User: The target is a DUF721 domain-containing protein from Flavobacteriales, possibly just one domain of it. The site is mostly helical, and the binder is an antibody Fv.

Target: MRSQEKSIGEILKLMTREYGMELKLLQAQAIDAWYSEVPPVFKEHISEVFMLERKLIVRLDDDVLRHELHYHRSTLVERINGHLDRPLVQEIILK

Starting binder: VH: EVQLQQSGAELVKPGASVKLSCTASGFTFTRDSVHWVKQRPEQGLEWIGRIDLRFNLPKYDPKFQGKATITADTSSNSAYLQLSSLTSEDTAVYYCSRKDITNNRTYWGQGTLVTVSA VL: DIQMTQSPSSLSASLGGKVTITCKASQDIENFLAWYQHKPGKGPRLLIHYKGTSQPGIPSRFSGSGSGRDYSFSISNLEPEDIATYYCLQRLSPRTFGGGTKLEIK

Predicted starting complex, target first:
């Protein structure tokens, strides 16, 4: 087996990149969980879904459906986090 | 119907390496993770690690760092567990599992017995 | 690592009866806990996961509850097919199993 010694700076850089990749994975899984939990009627009205840190941002093009989802946000947060290896999502922001 | 098929039993010598496979049928590896679990006869279950198929991103229990290497090949719909520098402590049944996110169900393979014997 | 203390290690019960198994985590695991059934020669079977939610197709006689560090799992109306070893699993990383509970039915 052959190995190369790495500097402390190189080790810290690798650890930071691995940490960032794990966060990106959790955020992608949160978006997948959102789509698995939301009723089909909403899917055609969702124009944008993304994570900003620990907030799940959802843009809808229908005011009635947005209002209806508002009352279910805390339940959806719990269900989404149940798909993950930690409770990443703090809140859902409907726009 | 969904199945995870694991490779057959292995009898190997101490110091060698072995590579176990887990092939899915009935669905395609996509964006889920494949997990590996070890069971020794007198001990319970131990989580070894997983590989995420979307990012090709492995993660291990620290106890298995350097011992286990988890990889995947989406073209063959398979995941792999390689165990290196085998000792008698590696004699166990090894299971793979994955979740189908479309139906939210978890599937397990039948297990692969690895026996390490001089 | 988060350590899981599962009790009891074995138990016997009568058909139609009820049993309860407990797991205690070494720290708060925020309901990231699953319960598995394992029979010899087969892969483990997931029964209950996050916040006591049952997997599809799991009979309602299997239930789980708890919070923080303390969790319990119950099987009511015991049937012969319930003879198995049961494990809790905390799902925070790295995942760790409890020591298991062998269930026998008399």
């Amino acid at each position: 087996m052959r190995s190369q010694e790495k500097s402390i700076g190189e080790i810290l850089k690798l650890m930071t990149r691995e940490y960032g990749m794990e966060l990106k994975l959790l955020q992608a899984q949160a978006i997948d969980a959102w789509y698995s939990e939301v009723p089909p009627v909403f899917k055609e009205h969702i124009s944008e879904v993304f994570m900003l840190e620990r907030k799940l941002i959802v843009r809808l093009d229908d005011d009635v459906l947005r209002h209806e989802l508002h009352y279910h946000r805390s339940t959806l947060v719990e269900r989404i986090n149940g798909h993950l290896d930690r409770p990443l999502v703090q809140e859902i922001i409907l726009k | 119907e969904v199945q995870l098929q694991q490779s057959g039993a292995e009898l190997v010598k101490p110091g060698a390496s072995v590579k176990l496979s887990c092939t899915a049928s009935g669905f395609t590896f996509t964006r889920d993770s494949v997990h590996w679990v070890k069971q020794r006869p007198e001990q319970g279950l131990e989580w070894i690690g997983r590989i995420d198929l979307r990012f090709n991103l492995p993660k291990y229990d620290p106890k298995f760092q350097g011992k286990a290497t988890i990889t995947a090949d989406t073209s063959s719909n398979s995941a792999y567990l390689q165990l290196s520098s085998l000792t008698s402590e590696d004699t166990a049944v090894y299971y793979c599992s994955r979740k189908d996110i479309t139906n939210n169900r978890t599937y397990w393979g039948q297990g692969t017995l690895v026996t390490v014997s001089a | 690592d988060i350590q899981m203390t599962q009790s009891p290690s074995s138990l016997s019960a009568s058909l139609g009866g009820k049993v309860t198994i407990t797991c205690k985590a070494s720290q708060d695991i925020e309901n990231f806990l699953a319960w598995y059934q394992h029979k010899p020669g087969k892969g483990p079977r997931l029964l209950i996961h996050y916040k006591g939610t049952s997997q599809p197709g799991i009979p309602s006689r299997f239930s789980g509850s708890g919070s923080g560090r303390d969790y319990s799992f119950s099987i009511s109306n015991l049937e012969p097919e319930d003879i198995a070893t049961y494990y809790c699993l905390q799902r925070l990383s790295p995942r760790t199993f409890g020591g298991g509970t062998k269930l026998e039915i008399k």

How are the mutants judged?

Expert: Each is compared with the parent sequence, the best design so far. Both the structures and the shifts in binding are computed, not measured. HC and LC mark the binder's heavy and light chains, each numbered sequentially.

User: What happens with HC Arg50 to Lys plus LC Phe32 to Trp?

Expert: HC Arg50 forms a salt bridge with target Glu22, while LC Phe32 lies against target Asn81 and the Leu84 to Pro87 loop. Predicted binding is reduced. The lysine pairs with target Asp85 instead, and the tryptophan keeps only target Asn81 and Pro87. New hydrogen bonds appear elsewhere, but lost packing, including some on target Met21 and Leu25, may outweigh them.

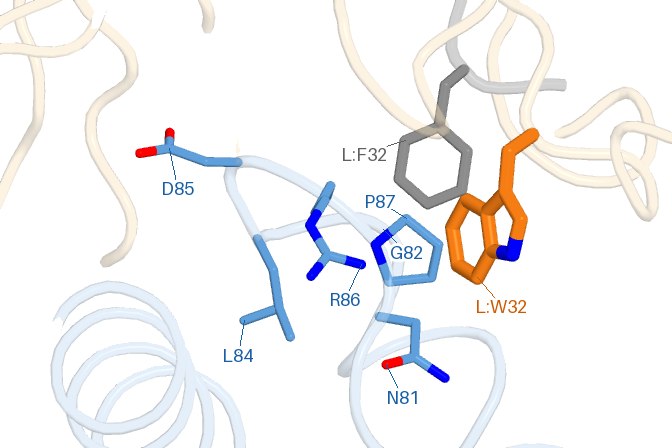
LC Phe32 (gray) to Trp (orange) is shown with target Asn81, Gly82 and Leu84 through Pro87 (blue). These views use one predicted model apiece and draw its polar contacts as dashes; the text counts only contacts that most of the models share.

User: And HC Phe55 to His?

Expert: The phenylalanine rests on target Met21, Lys24, Leu25 and Ala28. This change is predicted to destabilize the complex greatly. The mutant cannot be placed reliably, but a smaller, more polar ring probably suits this largely hydrophobic patch poorly.

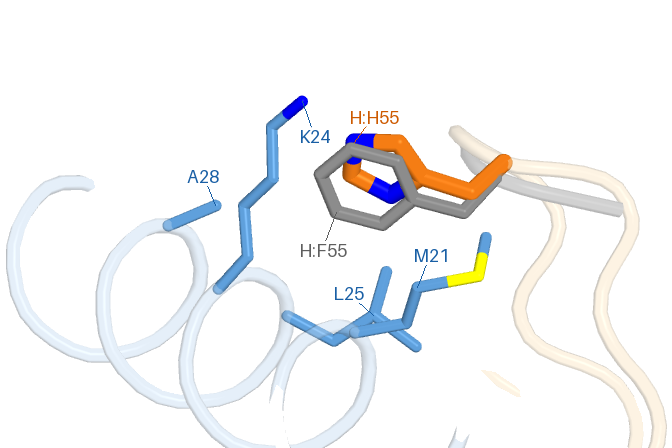
HC Phe55 to His is shown with target Met21, Lys24, Leu25 and Ala28.

User: What about HC Lys59 to Arg?

Expert: The lysine only grazes target Glu22. Predicted binding is reduced, and the mutant's position is uncertain. The charge is preserved, and so faint a contact does not explain the loss.

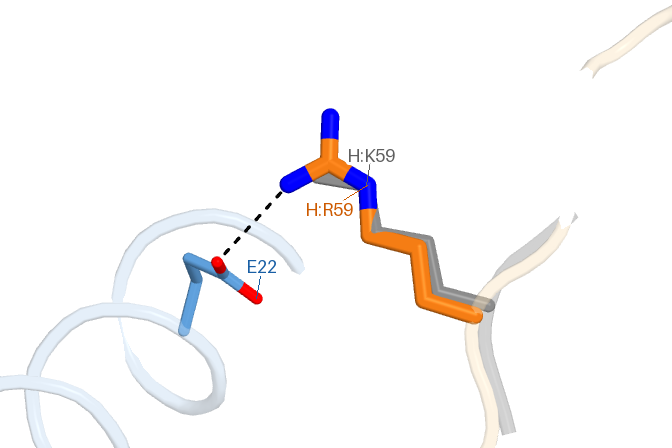
HC Lys59 to Arg appears beside target Glu22.

User: How does HC Asp52 to Asn fare?

Expert: The aspartate sits against target Leu25. Predicted binding is sharply reduced, with no dependable structure to inspect. Since asparagine is similar in size, the charge may matter, perhaps by organizing CDR-H2.

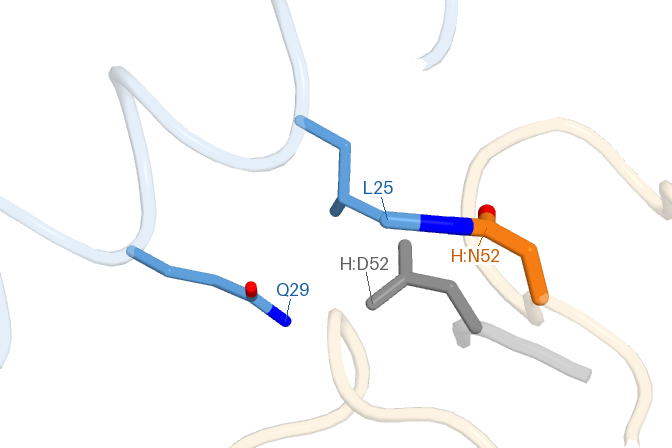
HC Asp52 to Asn is drawn with target Leu25 and Gln29.

User: What if HC Leu57 to Ala accompanies LC Tyr50 to Glu?

Expert: The leucine touches target Met21 and Leu25, and the tyrosine meets target Gly82. The pair is predicted to destabilize the complex severely. The new contacts are uncertain; both changes remove packing surface, so either could be responsible.

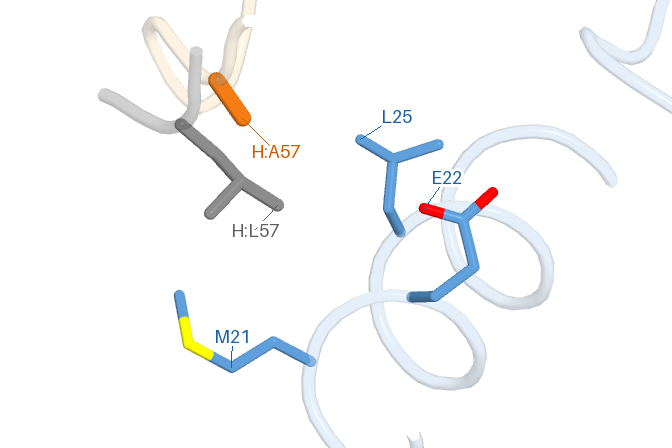
HC Leu57 to Ala is shown near target Met21, Glu22 and Leu25.

User: What does HC Asn104 to Asp do?

Expert: This CDR-H3 asparagine leans on target His83. Predicted binding is reduced. Aspartate keeps that contact, but LC Arg91 loses its hydrogen bonds to the backbone of target Gly82 and Leu84 and meets target Asp85 instead. LC Phe32 also loses target Leu84. The added charge may disturb the neighboring network.

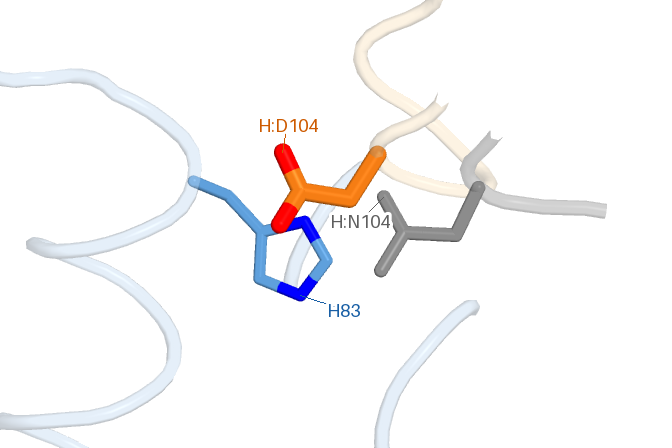
HC Asn104 to Asp appears beside target His83.

User: And HC Arg50 to His with HC Leu57 to Ala?

Expert: The arginine pairs with target Glu22, and the leucine covers target Met21 and Leu25. Predicted binding is greatly reduced. No trustworthy arrangement emerges, though losing a salt bridge, hydrophobic bulk or both is a plausible cause.

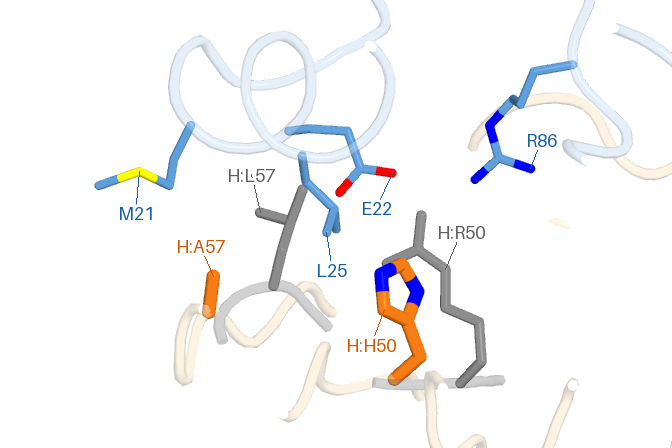
HC Arg50 to His and HC Leu57 to Ala are shown with target Met21, Glu22, Leu25 and Arg86.

User: How about HC Arg54 to Lys with HC Lys99 to Ser?

Expert: HC Arg54 touches target Ala28, hydrogen-bonds to its backbone and forms a salt bridge with target Asp32. HC Lys99 just brushes target His83. Together the changes are predicted to destabilize the complex strongly. The geometry is unresolved; the arginine has more contacts to lose, but this mutant cannot separate the effects.

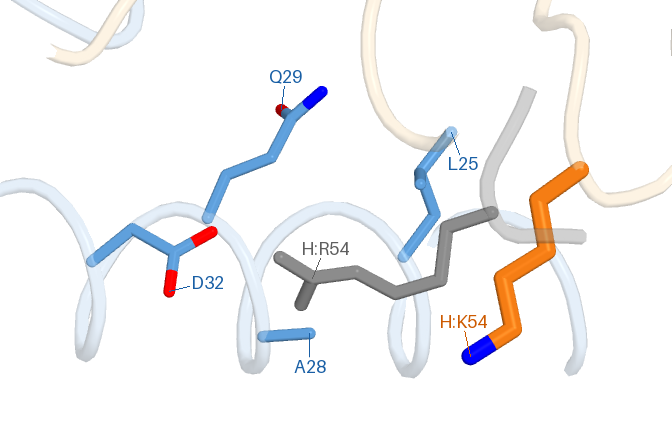
HC Arg54 to Lys is drawn with target Leu25, Ala28, Gln29 and Asp32.

User: What about HC Leu57 to Phe with HC Lys99 to Asp?

Expert: The leucine lies on target Met21 and Leu25, while the lysine hardly reaches target His83. Predicted binding is improved, and this mutant becomes the parent sequence. HC Phe57 keeps both contacts and adds target Glu22, whereas HC Asp99 has no lasting target contact. HC Arg54 loses its backbone hydrogen bond, and LC Glu30 leaves target Pro87. The larger ring may cover the helix more fully, although either change could supply the gain.

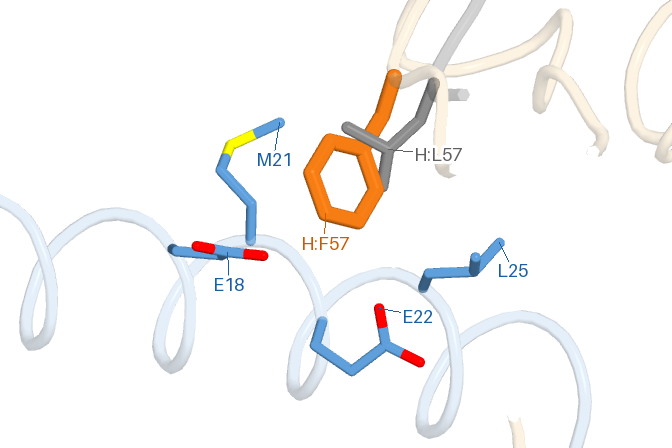
HC Leu57 to Phe is shown with target Glu18, Met21, Glu22 and Leu25.

User: What follows from HC Ser33 to Leu plus HC Phe57 to Leu?

Expert: The serine skims target Gln29, and the phenylalanine spans target Met21, Glu22 and Leu25. Predicted binding is greatly reduced, and the mutant has no reliable placement. Crowding at HC position 33 or loss of the ring could each contribute.

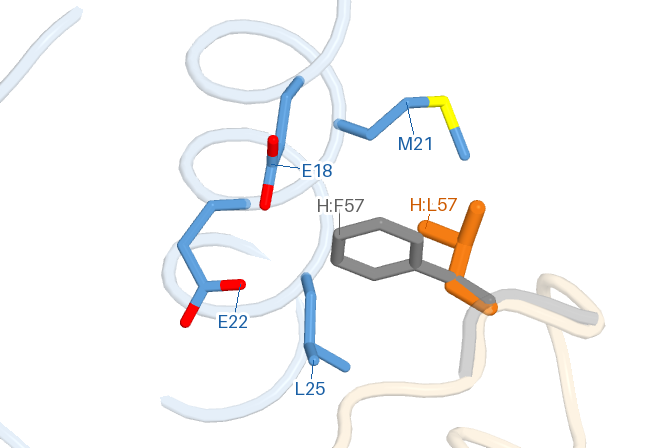
HC Phe57 to Leu is overlaid on the parent's pose, with target Glu18, Met21, Glu22 and Leu25.

User: And HC Ser33 to Arg with HC Arg50 to Ala?

Expert: The serine lightly touches target Gln29; the arginine pairs with target Glu22 in the starting design. These changes are predicted to destabilize the complex severely. The new contacts are unknown, but both mutants at HC position 33 add bulk, so space there may be limited. Neither tests that alone.

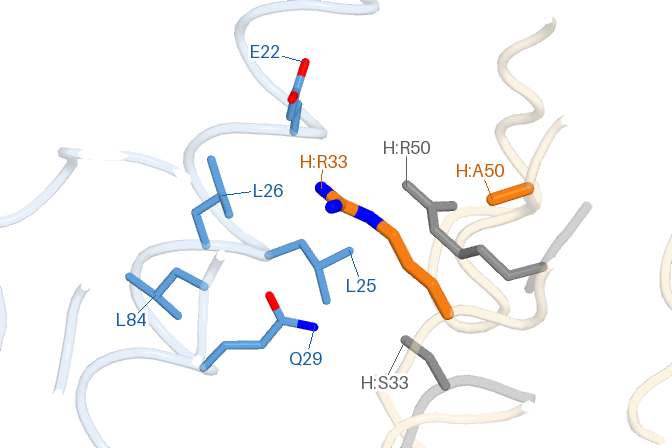
HC Ser33 to Arg and HC Arg50 to Ala appear with target Glu22, Leu25, Leu26, Gln29 and Leu84.

User: What does HC Arg54 to Lys do by itself?

Expert: Here the arginine contacts target Ala28 and pairs with target Asp32. Predicted binding is sharply reduced. The structure is uncertain, but positive charge alone seems insufficient: lysine lacks arginine's reach and its flat, hydrogen-bonding guanidinium group.

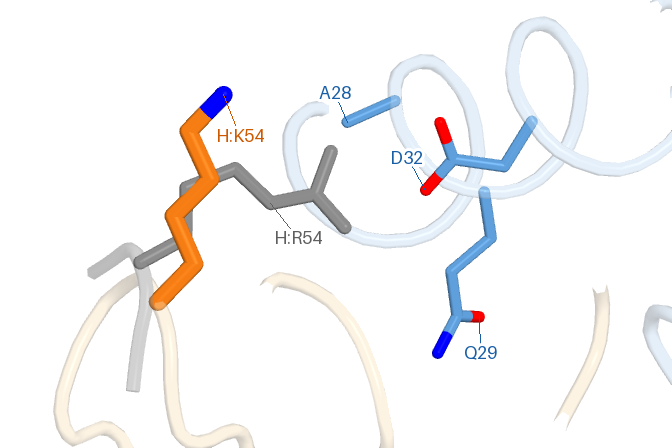
HC Arg54 to Lys is shown near target Ala28, Gln29 and Asp32.

User: How does LC Thr53 to Arg fare?

Expert: This CDR-L2 threonine makes no persistent contact with the target. The change is predicted to stabilize the complex and joins the parent sequence. The arginine forms a salt bridge with target Glu37 and lies against target Arg79. That pairing and packing probably outweigh repulsion between the two arginines.

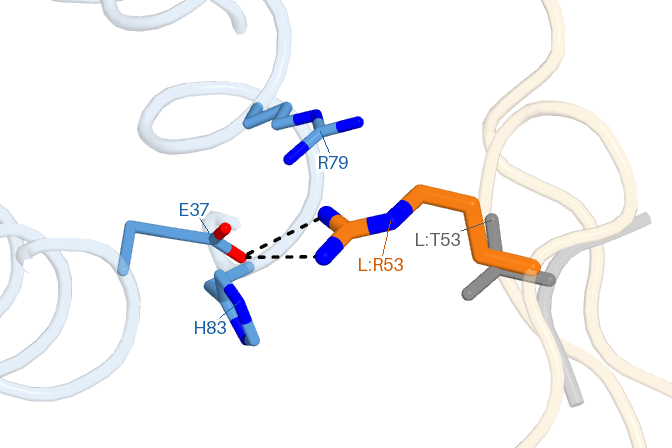
LC Thr53 to Arg is drawn with target Glu37, Arg79 and His83.

User: What about HC Asp52 to Asn with LC Arg53 to Lys?

Expert: The aspartate meets target Leu25, and the arginine engages target Glu37 and Arg79. Predicted binding is greatly reduced, with no clear binding arrangement. The HC change is very damaging alone in an earlier parent sequence, so this says little about the lysine.

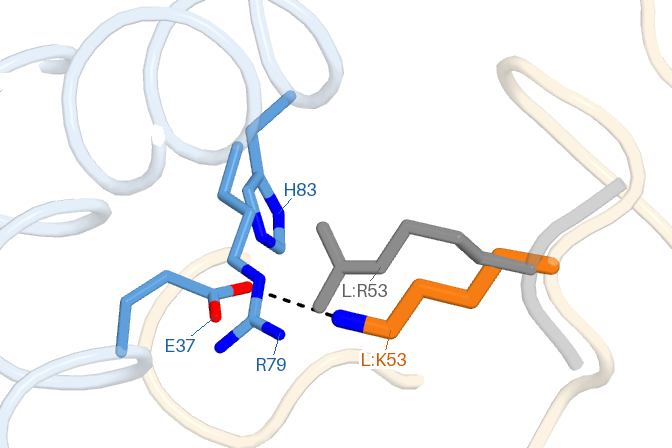
LC Arg53 to Lys appears with target Glu37, Arg79 and His83.

User: And HC Asp52 to Val with HC Ile101 to Asn?

Expert: The aspartate touches target Leu25. The isoleucine nestles among target Gln29, Asp32, Ala33 and His83, its backbone hydrogen-bonding to target Ser36. The pair is predicted to destabilize the complex strongly. No dependable structure results; removing the charge or making a well-packed side chain polar could explain it.

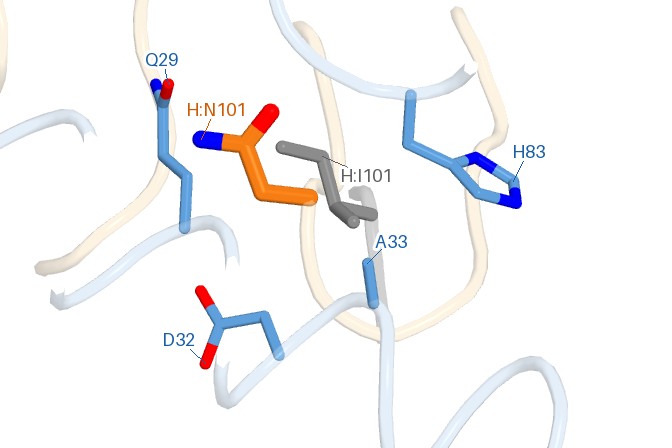
HC Ile101 to Asn is overlaid on the parent's pose, with target Gln29, Asp32, Ala33 and His83.

User: What does HC Arg54 to Lys do in the current parent sequence?

Expert: The arginine still engages target Ala28 and Asp32. Predicted binding is again greatly reduced. The lysine's contacts are unresolved, but the repeat supports a need for arginine's shape.

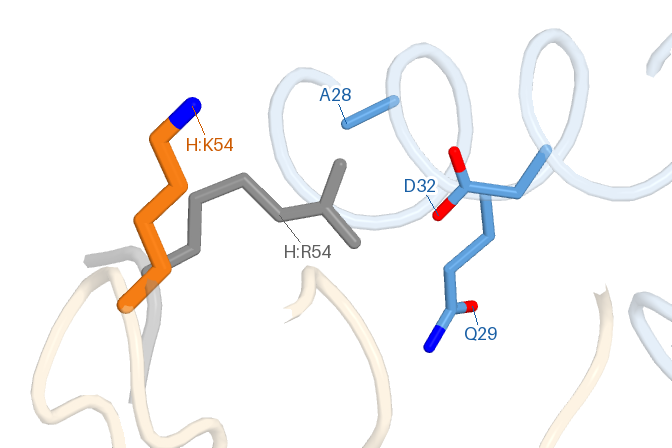
HC Arg54 to Lys is shown beside target Ala28, Gln29 and Asp32.

User: Which design is best overall?

Expert: It carries HC Leu57 to Phe, HC Lys99 to Asp and LC Thr53 to Arg. Predicted binding is greatly improved over the start, with moderate confidence in the modelled interface.

Best design: VH: EVQLQQSGAELVKPGASVKLSCTASGFTFTRDSVHWVKQRPEQGLEWIGRIDLRFNFPKYDPKFQGKATITADTSSNSAYLQLSSLTSEDTAVYYCSRDDITNNRTYWGQGTLVTVSA VL: DIQMTQSPSSLSASLGGKVTITCKASQDIENFLAWYQHKPGKGPRLLIHYKGRSQPGIPSRFSGSGSGRDYSFSISNLEPEDIATYYCLQRLSPRTFGGGTKLEIK

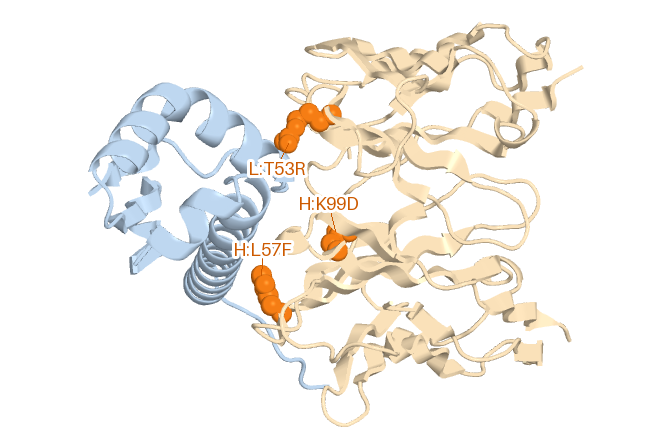
The whole complex shows the target in pale blue, the binder in pale orange and the changed side chains as orange spheres.

User: What does this target want from a binder?

Expert: The predictions favor hydrophobic packing flanked by matched charges. Aromatic rings at HC positions 55 and 57 cover the target helix around Met21 and Leu25, HC Ile101 fits between target Ala33 and His83, and LC Phe32 lines the target's Leu84 to Pro87 loop.

Basic side chains meet the target's acids: HC Arg31 and HC Arg54 at Asp32, HC Lys59 at Glu22, LC Arg53 at Glu37, LC Lys51 at Glu78, and LC Arg91 and LC Arg95 at Asp85.

The predictions also favor keeping HC Asp52, neutral HC Asn104 and, less certainly, HC Arg50 and a small residue at HC position 33. They argue against shrinking the packing residues or making them polar, and against treating arginine and lysine, or aspartate and asparagine, as interchangeable.